# Fitting a minibinder to a bacterial beta sheet

The surface this binder covers is made mostly of beta strands, with a few loop residues alongside, and it mixes charged, polar and nonpolar side chains. It belongs to a glycolipid-binding domain-containing protein from Symbiobacterium thermophilum.

Target sequence, possibly one domain of the protein: MRQTLRWAAVDSTETEELVLQTEGGGIVADAVVSGVQGGDGTDVTYHLELDPRWQVLRLSVTEGDREVDLTRDSRGTWRDAGGAVLPELQGCADVDISVTPFTNTLPIRRLQLAEGESAEIRVAYVQVPGLVLRPVRQRYTNLGGGRYRYEALDGGYTAVLSVDESGFVLEYPGRFRRLP

Starting design, a helical minibinder of 76 residues: MDRFLDRIDRLARKYPSRLRRFLRSVRTRLRVLAVRFPDATPSEVLEKLLRRFRIRGVKFSREQVRALRRVAKELR

Modelled complex:
Amino acid sequence: MRQTLRWAAVDSTETEELVLQTEGGGIVADAVVSGVQGGDGTDVTYHLELDPRWQVLRLSVTEGDREVDLTRDSRGTWRDAGGAVLPELQGCADVDISVTPFTNTLPIRRLQLAEGESAEIRVAYVQVPGLVLRPVRQRYTNLGGGRYRYEALDGGYTAVLSVDESGFVLEYPGRFRRLP
Amino acid sequence: MDRFLDRIDRLARKYPSRLRRFLRSVRTRLRVLAVRFPDATPSEVLEKLLRRFRIRGVKFSREQVRALRRVAKELR
Repeated sequence: MRQTLRWAAVDSTETEELVLQTEGGGIVADAVVSGVQGGDGTDVTYHLELDPRWQVLRLSVTEGDREVDLTRDSRGTWRDAGGAVLPELQGCADVDISVTPFTNTLPIRRLQLAEGESAEIRVAYVQVPGLVLRPVRQRYTNLGGGRYRYEALDGGYTAVLSVDESGFVLEYPGRFRRLP
Repeated sequence: MDRFLDRIDRLARKYPSRLRRFLRSVRTRLRVLAVRFPDATPSEVLEKLLRRFRIRGVKFSREQVRALRRVAKELR
């Protein structure tokens, strides 16, 4: 099954087009993010592979000559492109790419929080531009009605996201809006 | 189209890391672009992608041009 998703940043020229494919019980997302501010003028592309429970199997992000290429095995071990273990990512359950709201759906679908329920998670954060990779702490709270509170615990940022019935972001106030 | 994208992935593994990254980006762009043109062949989608690069003034190295020609051959 194939679905397309599109977003625009609310205060810049950034736009995203994403193709989501579900096949054989796995999920694959391919996306192009154009108009990235502060970058080298190139688009950012990413490829994300998830298992049927929305757990990350592989992430590749490309920005010009830079790349992040990660795998996560069934024991939760993260490795780089050469197969070397990345111990700094131990305990990370999801990825988060700074120029897209798509990755906010990963914990929403994986955690399946009941209304009023919260969970603190550790995620592998990819900062764009620059493709700086680091672990961060986040909290998600299901507020009901398709609304989730997102908190970036290391920096104190918070937002209330609205999502559709599949958990894909409709509005990320101040950051992103879904396009038709 | 999916079969041709898989062939691009296999082809990319034969290249050094810089060209492999380039080909993987091309693969992702082809998948996204193909959604807009459901009746186009994979070769036609590649031609549309290359036209978009040309309009934006993107220039490729000799190595990148050679790799793109190998991709075009795989899509025929």

Every structure and outcome here reflects how a prediction model sees the interface, and none comes from an experiment. Each step makes one or two substitutions in the baseline, the best binder so far, and is compared with it.

## Step 1: R21->D and S25->M

Problem: The starting design has no reliable placement on the target, so its contacts are unknown. What happens with R21->D and S25->M, both in its second helix?

Solution: The pair scores below the baseline and is dropped. The placement stays uncertain, leaving no contacts to explain why.

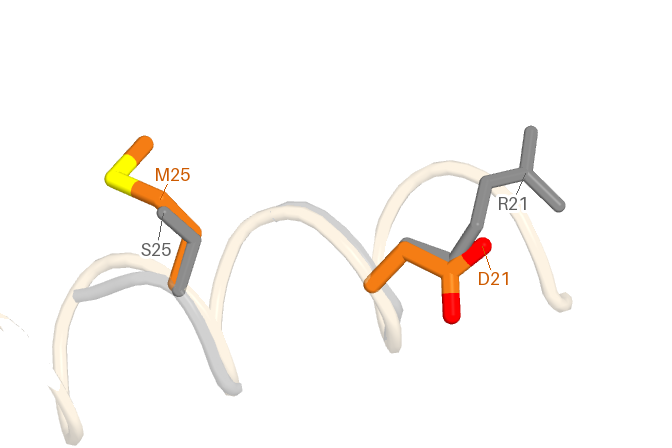
R21->D and S25->M, with the old binder laid onto the new pose, old side chains gray and new ones orange; target residues, otherwise blue, are too distant to draw. Only one of the repeated predictions is pictured each time, with dashes for its possible hydrogen bonds; the description keeps to bonds found in a majority of the models.

## Step 2: R24->D

Problem: R24, also in helix 2, has no known partners. What does reversing its charge with R24->D do?

Solution: The variant underperforms in silico and is set aside. It also lacks a dependable pose, so the cause is unclear.

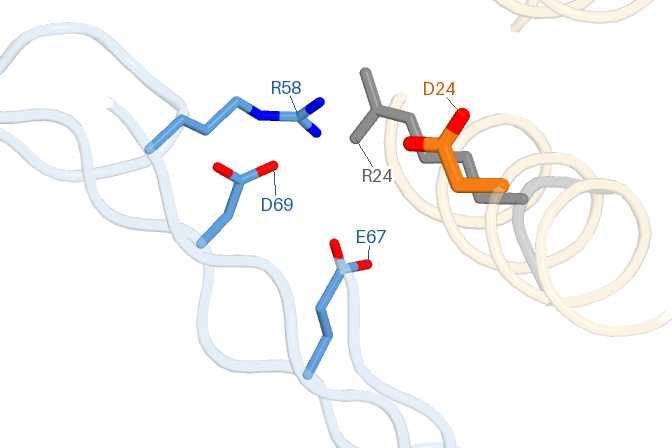
R24->D beside the target's R58, E67 and D69.

## Step 3: D2->N

Problem: D2 sits in the binder's first helix, its contacts likewise unknown. Does neutralizing it with D2->N matter?

Solution: The two designs score about level, and neither docks convincingly. D2 stays.

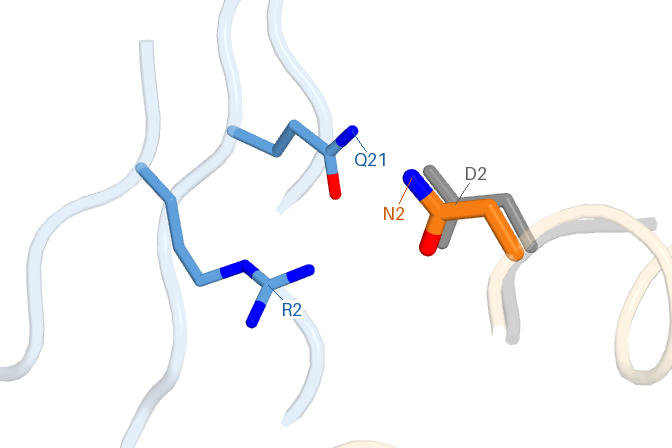
D2->N with the target's R2 and Q21.

## Step 4: T28->I

Problem: T28 is a small polar residue in helix 2, with no established contacts. How does T28->I fare?

Solution: It is far superior by the score and becomes the baseline. The binder now has a well-defined pose, with I28 nestled against the target's D30, A31, T45, Y46 and H47. Isoleucine keeps threonine's branched shape but replaces the hydroxyl with more hydrocarbon, which probably anchors the helix across these strands.

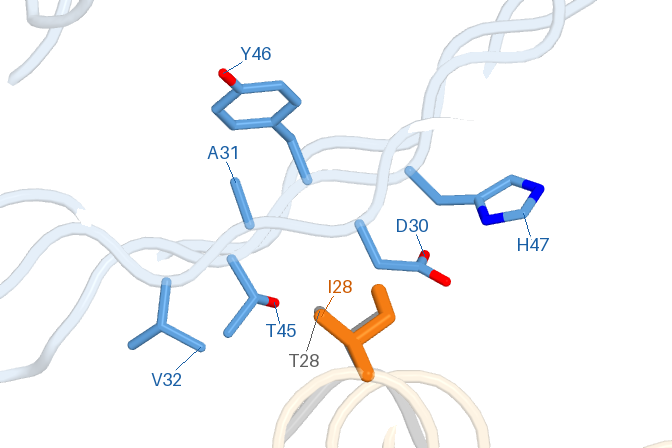
T28->I among the target's D30, A31, V32, T45, Y46 and H47.

## Step 5: V32->R

Problem: One helical turn along, the binder's V32 rests against the target's E17, A31 and V32. What follows from V32->R?

Solution: The substitution is predicted to weaken binding greatly, so valine stays. The defined pose disappears. Arginine could in principle pair with the target's E17, but it is probably too long and polar for the space valine fills.

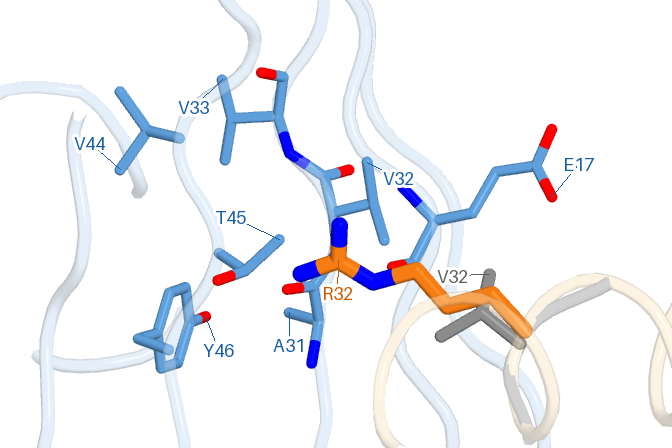
V32->R, laid onto the earlier pose, near target residues including E17, A31 and V32.

## Step 6: I28->D

Problem: The binder's I28 spans the target's D30, A31 and T45 through H47. How does this site respond to I28->D?

Solution: The variant scores far below the baseline and is discarded. It no longer docks reliably, likely because aspartate removes nonpolar surface and brings a negative charge toward the target's D30.

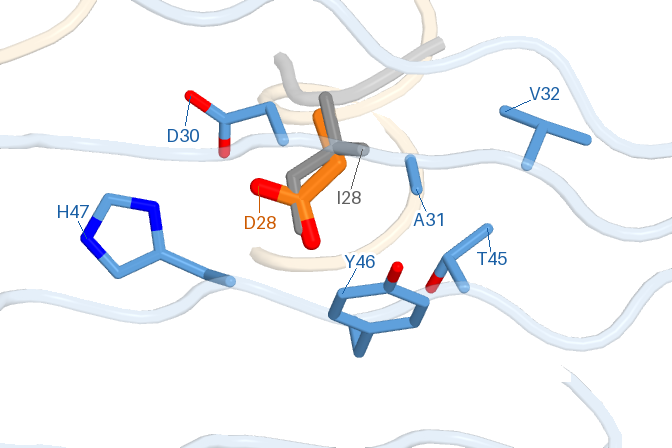
I28->D with the target's D30, A31, V32, T45, Y46 and H47.

## Step 7: R31->Q

Problem: R31 in helix 2 lies against the target's V19 and D30, forming a salt bridge with the latter. What is the effect of R31->Q?

Solution: It underperforms badly in silico, and R31 remains. The pose becomes uncertain. Glutamine is neutral yet polar, so it may offer neither a charge for the target's D30 nor a good nonpolar surface for its V19.

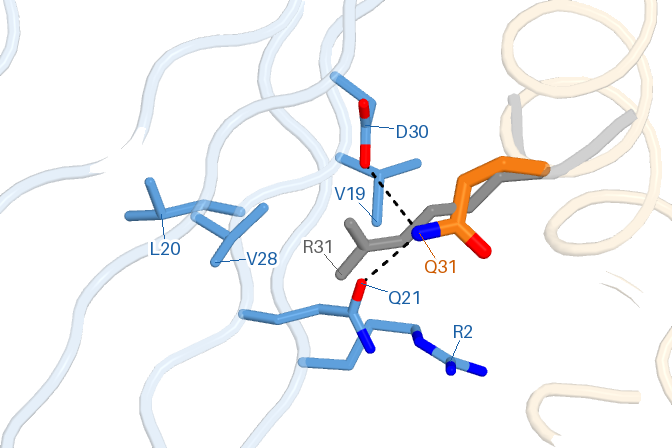
R31->Q near target residues including V19, Q21 and D30.

## Step 8: R31->K

Problem: The same arginine, touching the target's V19 and D30, now becomes lysine. Where does R31->K land?

Solution: The score is essentially unchanged, and the baseline keeps arginine. K31 preserves the packing and salt bridge and adds a hydrogen bond to the target's Q21, while the binder's R24 loses its bridge to the target's D69. One long, positive side chain seems able to stand in for the other.

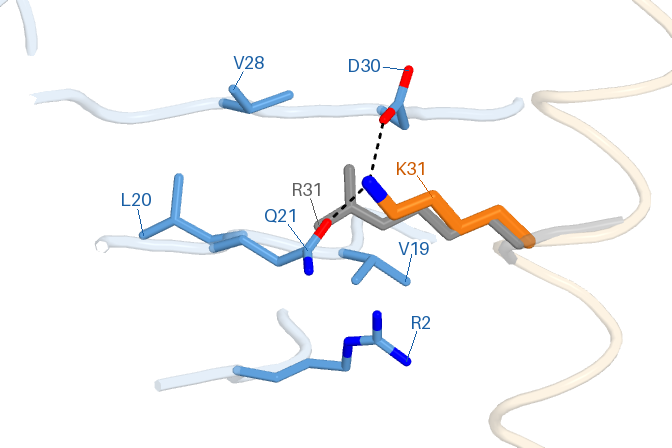
R31->K beside target residues including V19, Q21 and D30.

## Step 9: R24->E and R27->H

Problem: In helix 2, R24 forms salt bridges with the target's E67 and D69, close to its like-charged R58, while the binder's R27 pairs with the target's D30. What do R24->E and R27->H do together?

Solution: The pair is far inferior by the score and is dropped. No trustworthy pose remains. Glutamate would face two acidic residues and histidine is mostly neutral, so lost charge pairing is a plausible cause, though the two effects cannot be separated.

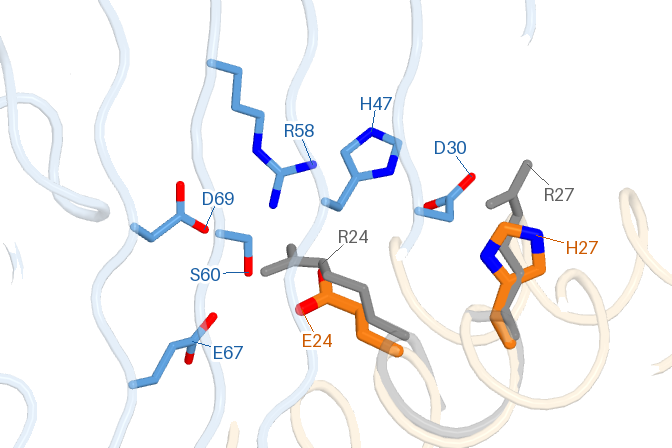
R24->E and R27->H with the target's D30, H47, R58, S60, E67 and D69.

## Step 10: V32->L

Problem: The binder's V32 contacts the target's E17, A31 and V32. What difference does one extra carbon make in V32->L?

Solution: Leucine scores far below valine and is not kept. L32 retains those partners and reaches the target's V19, but other contacts shift. The binder's S25 and R29 lose the target's T45, its V35 moves from the target's T4 to V19, and its R27 gains a hydrogen bond to the target's H47. The longer side chain may nudge the helix into a less favorable position.

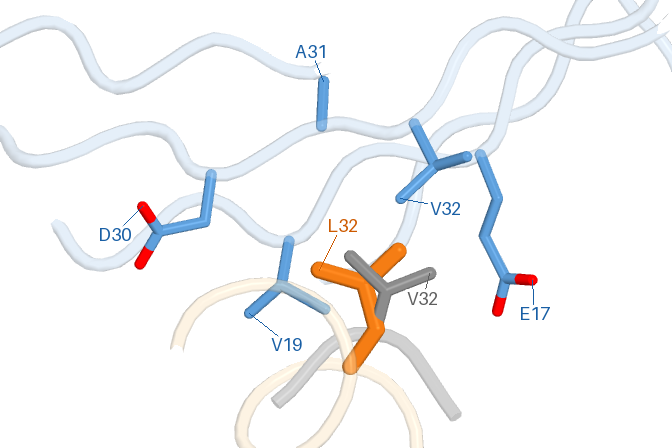
V32->L against the target's E17, V19, D30, A31 and V32.

## Step 11: R31->A

Problem: The binder's R31 covers the target's V19 and pairs with its D30. What if R31->A trims it to a methyl group?

Solution: Binding is predicted to weaken, so the baseline stands. The alanine touches only the target's D30, with no salt bridge. The binder's S25 loses its hydrogen bond to the target's T45, and the binder's V35 shifts from the target's T4 to V19. Alanine is probably too small to replace arginine's packing.

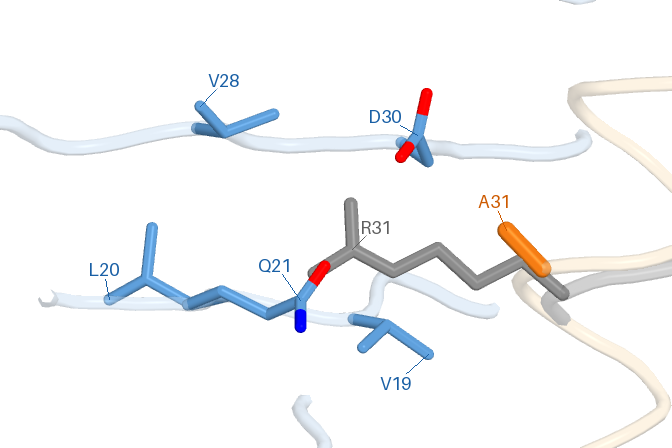
R31->A near target residues including V19, Q21 and D30.

## Step 12: I28->F

Problem: The binder's I28 sits on the target's D30, A31, T45, Y46 and H47. How does the aromatic substitution I28->F compare?

Solution: It underperforms by a wide margin in silico, and isoleucine stays. The binder loses its clear placement, which suggests that being hydrophobic is not enough here and that the rigid ring fits poorly.

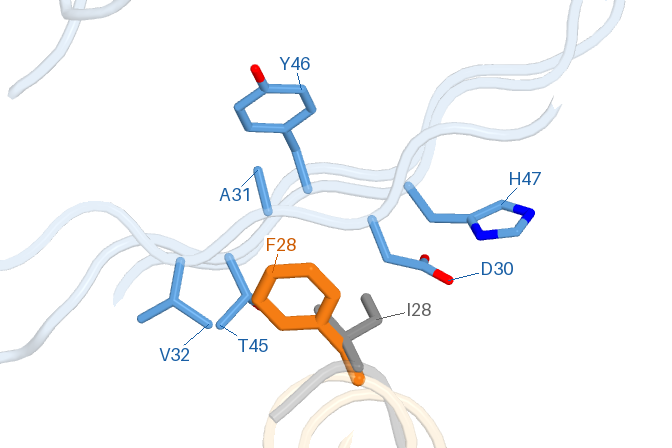
I28->F, laid onto the earlier pose, among target residues including D30, T45 and H47.

## Step 13: V35->A

Problem: Further along helix 2, V35 leans on the target's T4. What comes of shortening it with V35->A?

Solution: The variant scores above the baseline and replaces it. A35 only grazes the target's T4 and V19, so added contact does not explain the gain. Perhaps a smaller side chain lets the helix settle more comfortably.

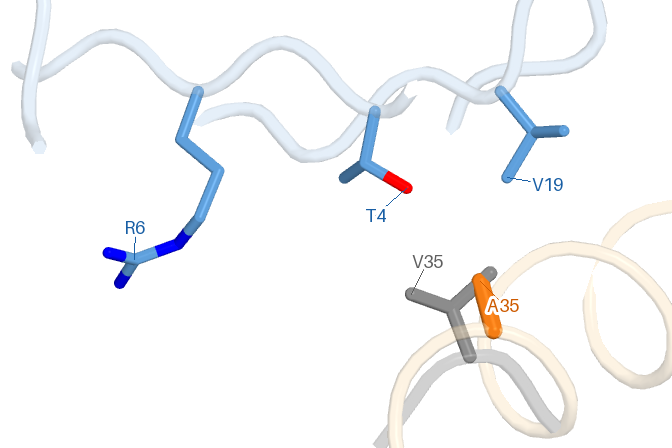
V35->A with the target's T4, R6 and V19.

## Step 14: R21->K and I28->N

Problem: The binder's R21 touches the target's T62, forms a salt bridge with its E67 and hydrogen bonds to its D65 backbone. The binder's I28 still spans the target's D30, A31 and T45 through H47. How do R21->K and I28->N fare?

Solution: Together they are predicted to weaken binding sharply, and neither is kept. The pose is no longer dependable. Polar asparagine is a likely cause, given threonine and aspartate at that position, but the lysine may contribute.

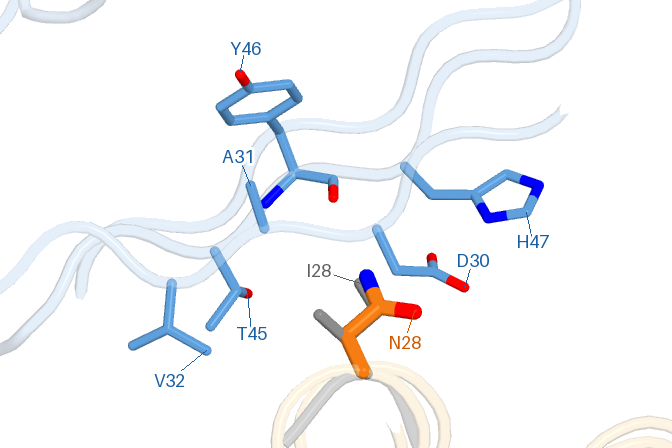
I28->N, laid onto the earlier pose, near target residues including A31, T45 and Y46.

## Step 15: R24->K and R31->V

Problem: The binder's R24 now pairs with the target's D69, near its R58. The binder's R31 meets the target's V19, bridges to its D30 and hydrogen bonds to its Q21, close to its positive R2. What results from R24->K and R31->V?

Solution: The pair outperforms the baseline in silico, and both are carried forward. K24 bridges to the target's E67 and D69, still near its R58, while V31 packs against the target's V19 and D30. The binder's R21 and R27 lose their salt bridges to the target's E67 and D30, respectively. Valine may preserve useful packing without repelling the target's R2, though neither substitution can be credited alone.

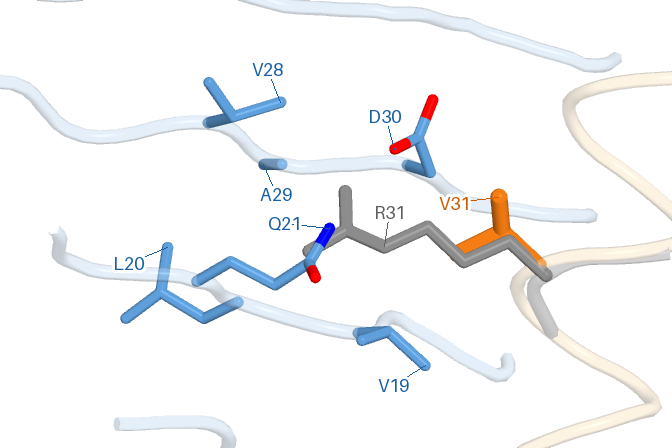
R31->V beside target residues including V19, Q21 and D30.

## Step 16: V31->F

Problem: The binder's V31 rests on the target's V19 and D30. What does enlarging it with V31->F do?

Solution: The result is far inferior by the score, so valine remains. F31 additionally reaches the target's R2 and Q21, but the binder's I28 loses the target's A31, Y46 and H47. The ring appears to lever that anchor away from the sheet.

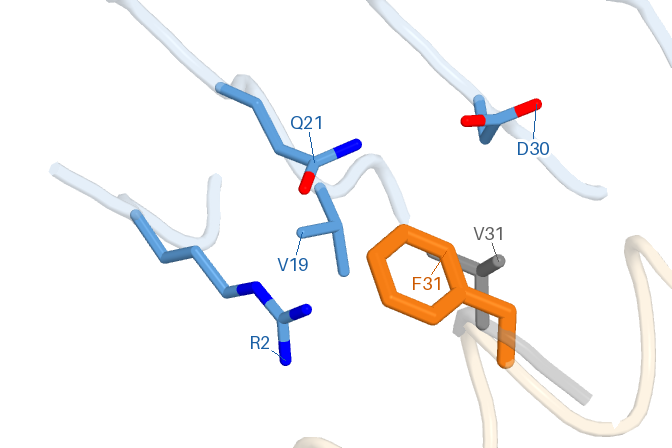
V31->F with the target's R2, V19, Q21 and D30.

## Step 17: I28->Q and R36->E

Problem: In helix 2, I28 covers the target's D30, A31 and T45 through H47, while R36 lies against the target's E17 in a salt bridge. What happens with I28->Q and R36->E?

Solution: The variant scores far below the baseline and is discarded. Its placement is uncertain. A polar anchor and repulsion from the target's E17 could each be responsible.

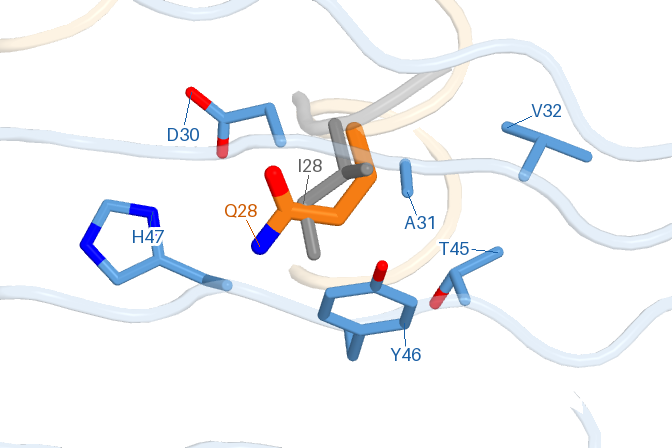
I28->Q among the target's D30, A31, V32, T45, Y46 and H47.

## Step 18: S43->A

Problem: S43, in the binder's third helix, makes no consistent contact with the target. Does S43->A change anything?

Solution: The designs roughly tie in silico, and serine stays. Alanine finds no lasting partner either, which probably explains the tie.

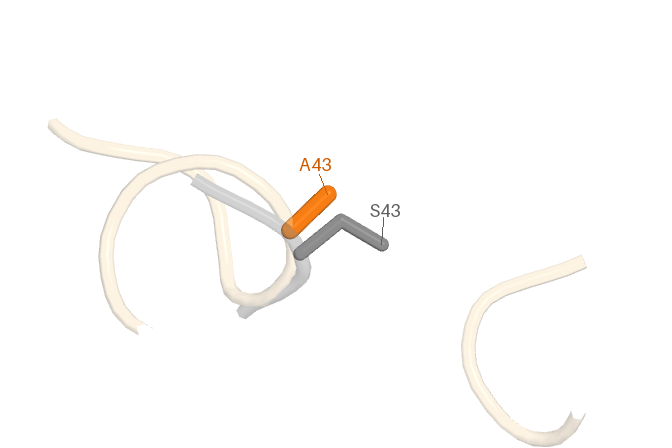
S43->A, with no target residue near enough to draw.

## The design with R24->K, T28->I, R31->V and V35->A

The best design comes from step 15. It scores far above the start and has a confidently predicted interface.

Final sequence: MDRFLDRIDRLARKYPSRLRRFLKSVRIRLVVLAARFPDATPSEVLEKLLRRFRIRGVKFSREQVRALRRVAKELR

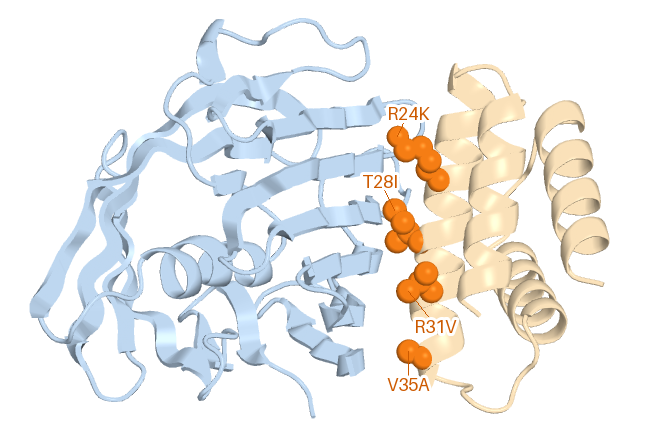
The final complex, with the target pale blue, the binder pale orange and side chains that differ from the start as orange spheres.

## What this target wants from a binder

The predictions favor a helix that lays compact, branched nonpolar side chains on the strands. Binder position 28 is the anchor, and isoleucine is the best residue tried there. Position 32 favors valine. Position 31 accommodates arginine, lysine or valine, the last tested alongside K24, and position 35 prefers alanine to valine.

Around this core, positive binder residues meet the target's acids in the model: R18 pairs with D65, K24 with E67 and D69, R29 and R56 with D43, and R36 with E17. The binder's S25 adds a hydrogen bond to the target's T45. Most of these contacts are not tested individually.

The predictions disfavor polar or aromatic residues at binder position 28, leucine or arginine at 32, and glutamine, alanine or phenylalanine at 31. Every variant that adds an acid to helix 2 also scores lower, though several carry a second substitution. Extra bulk deserves particular caution, because a side chain can gain modelled contacts of its own while costing its neighbors theirs.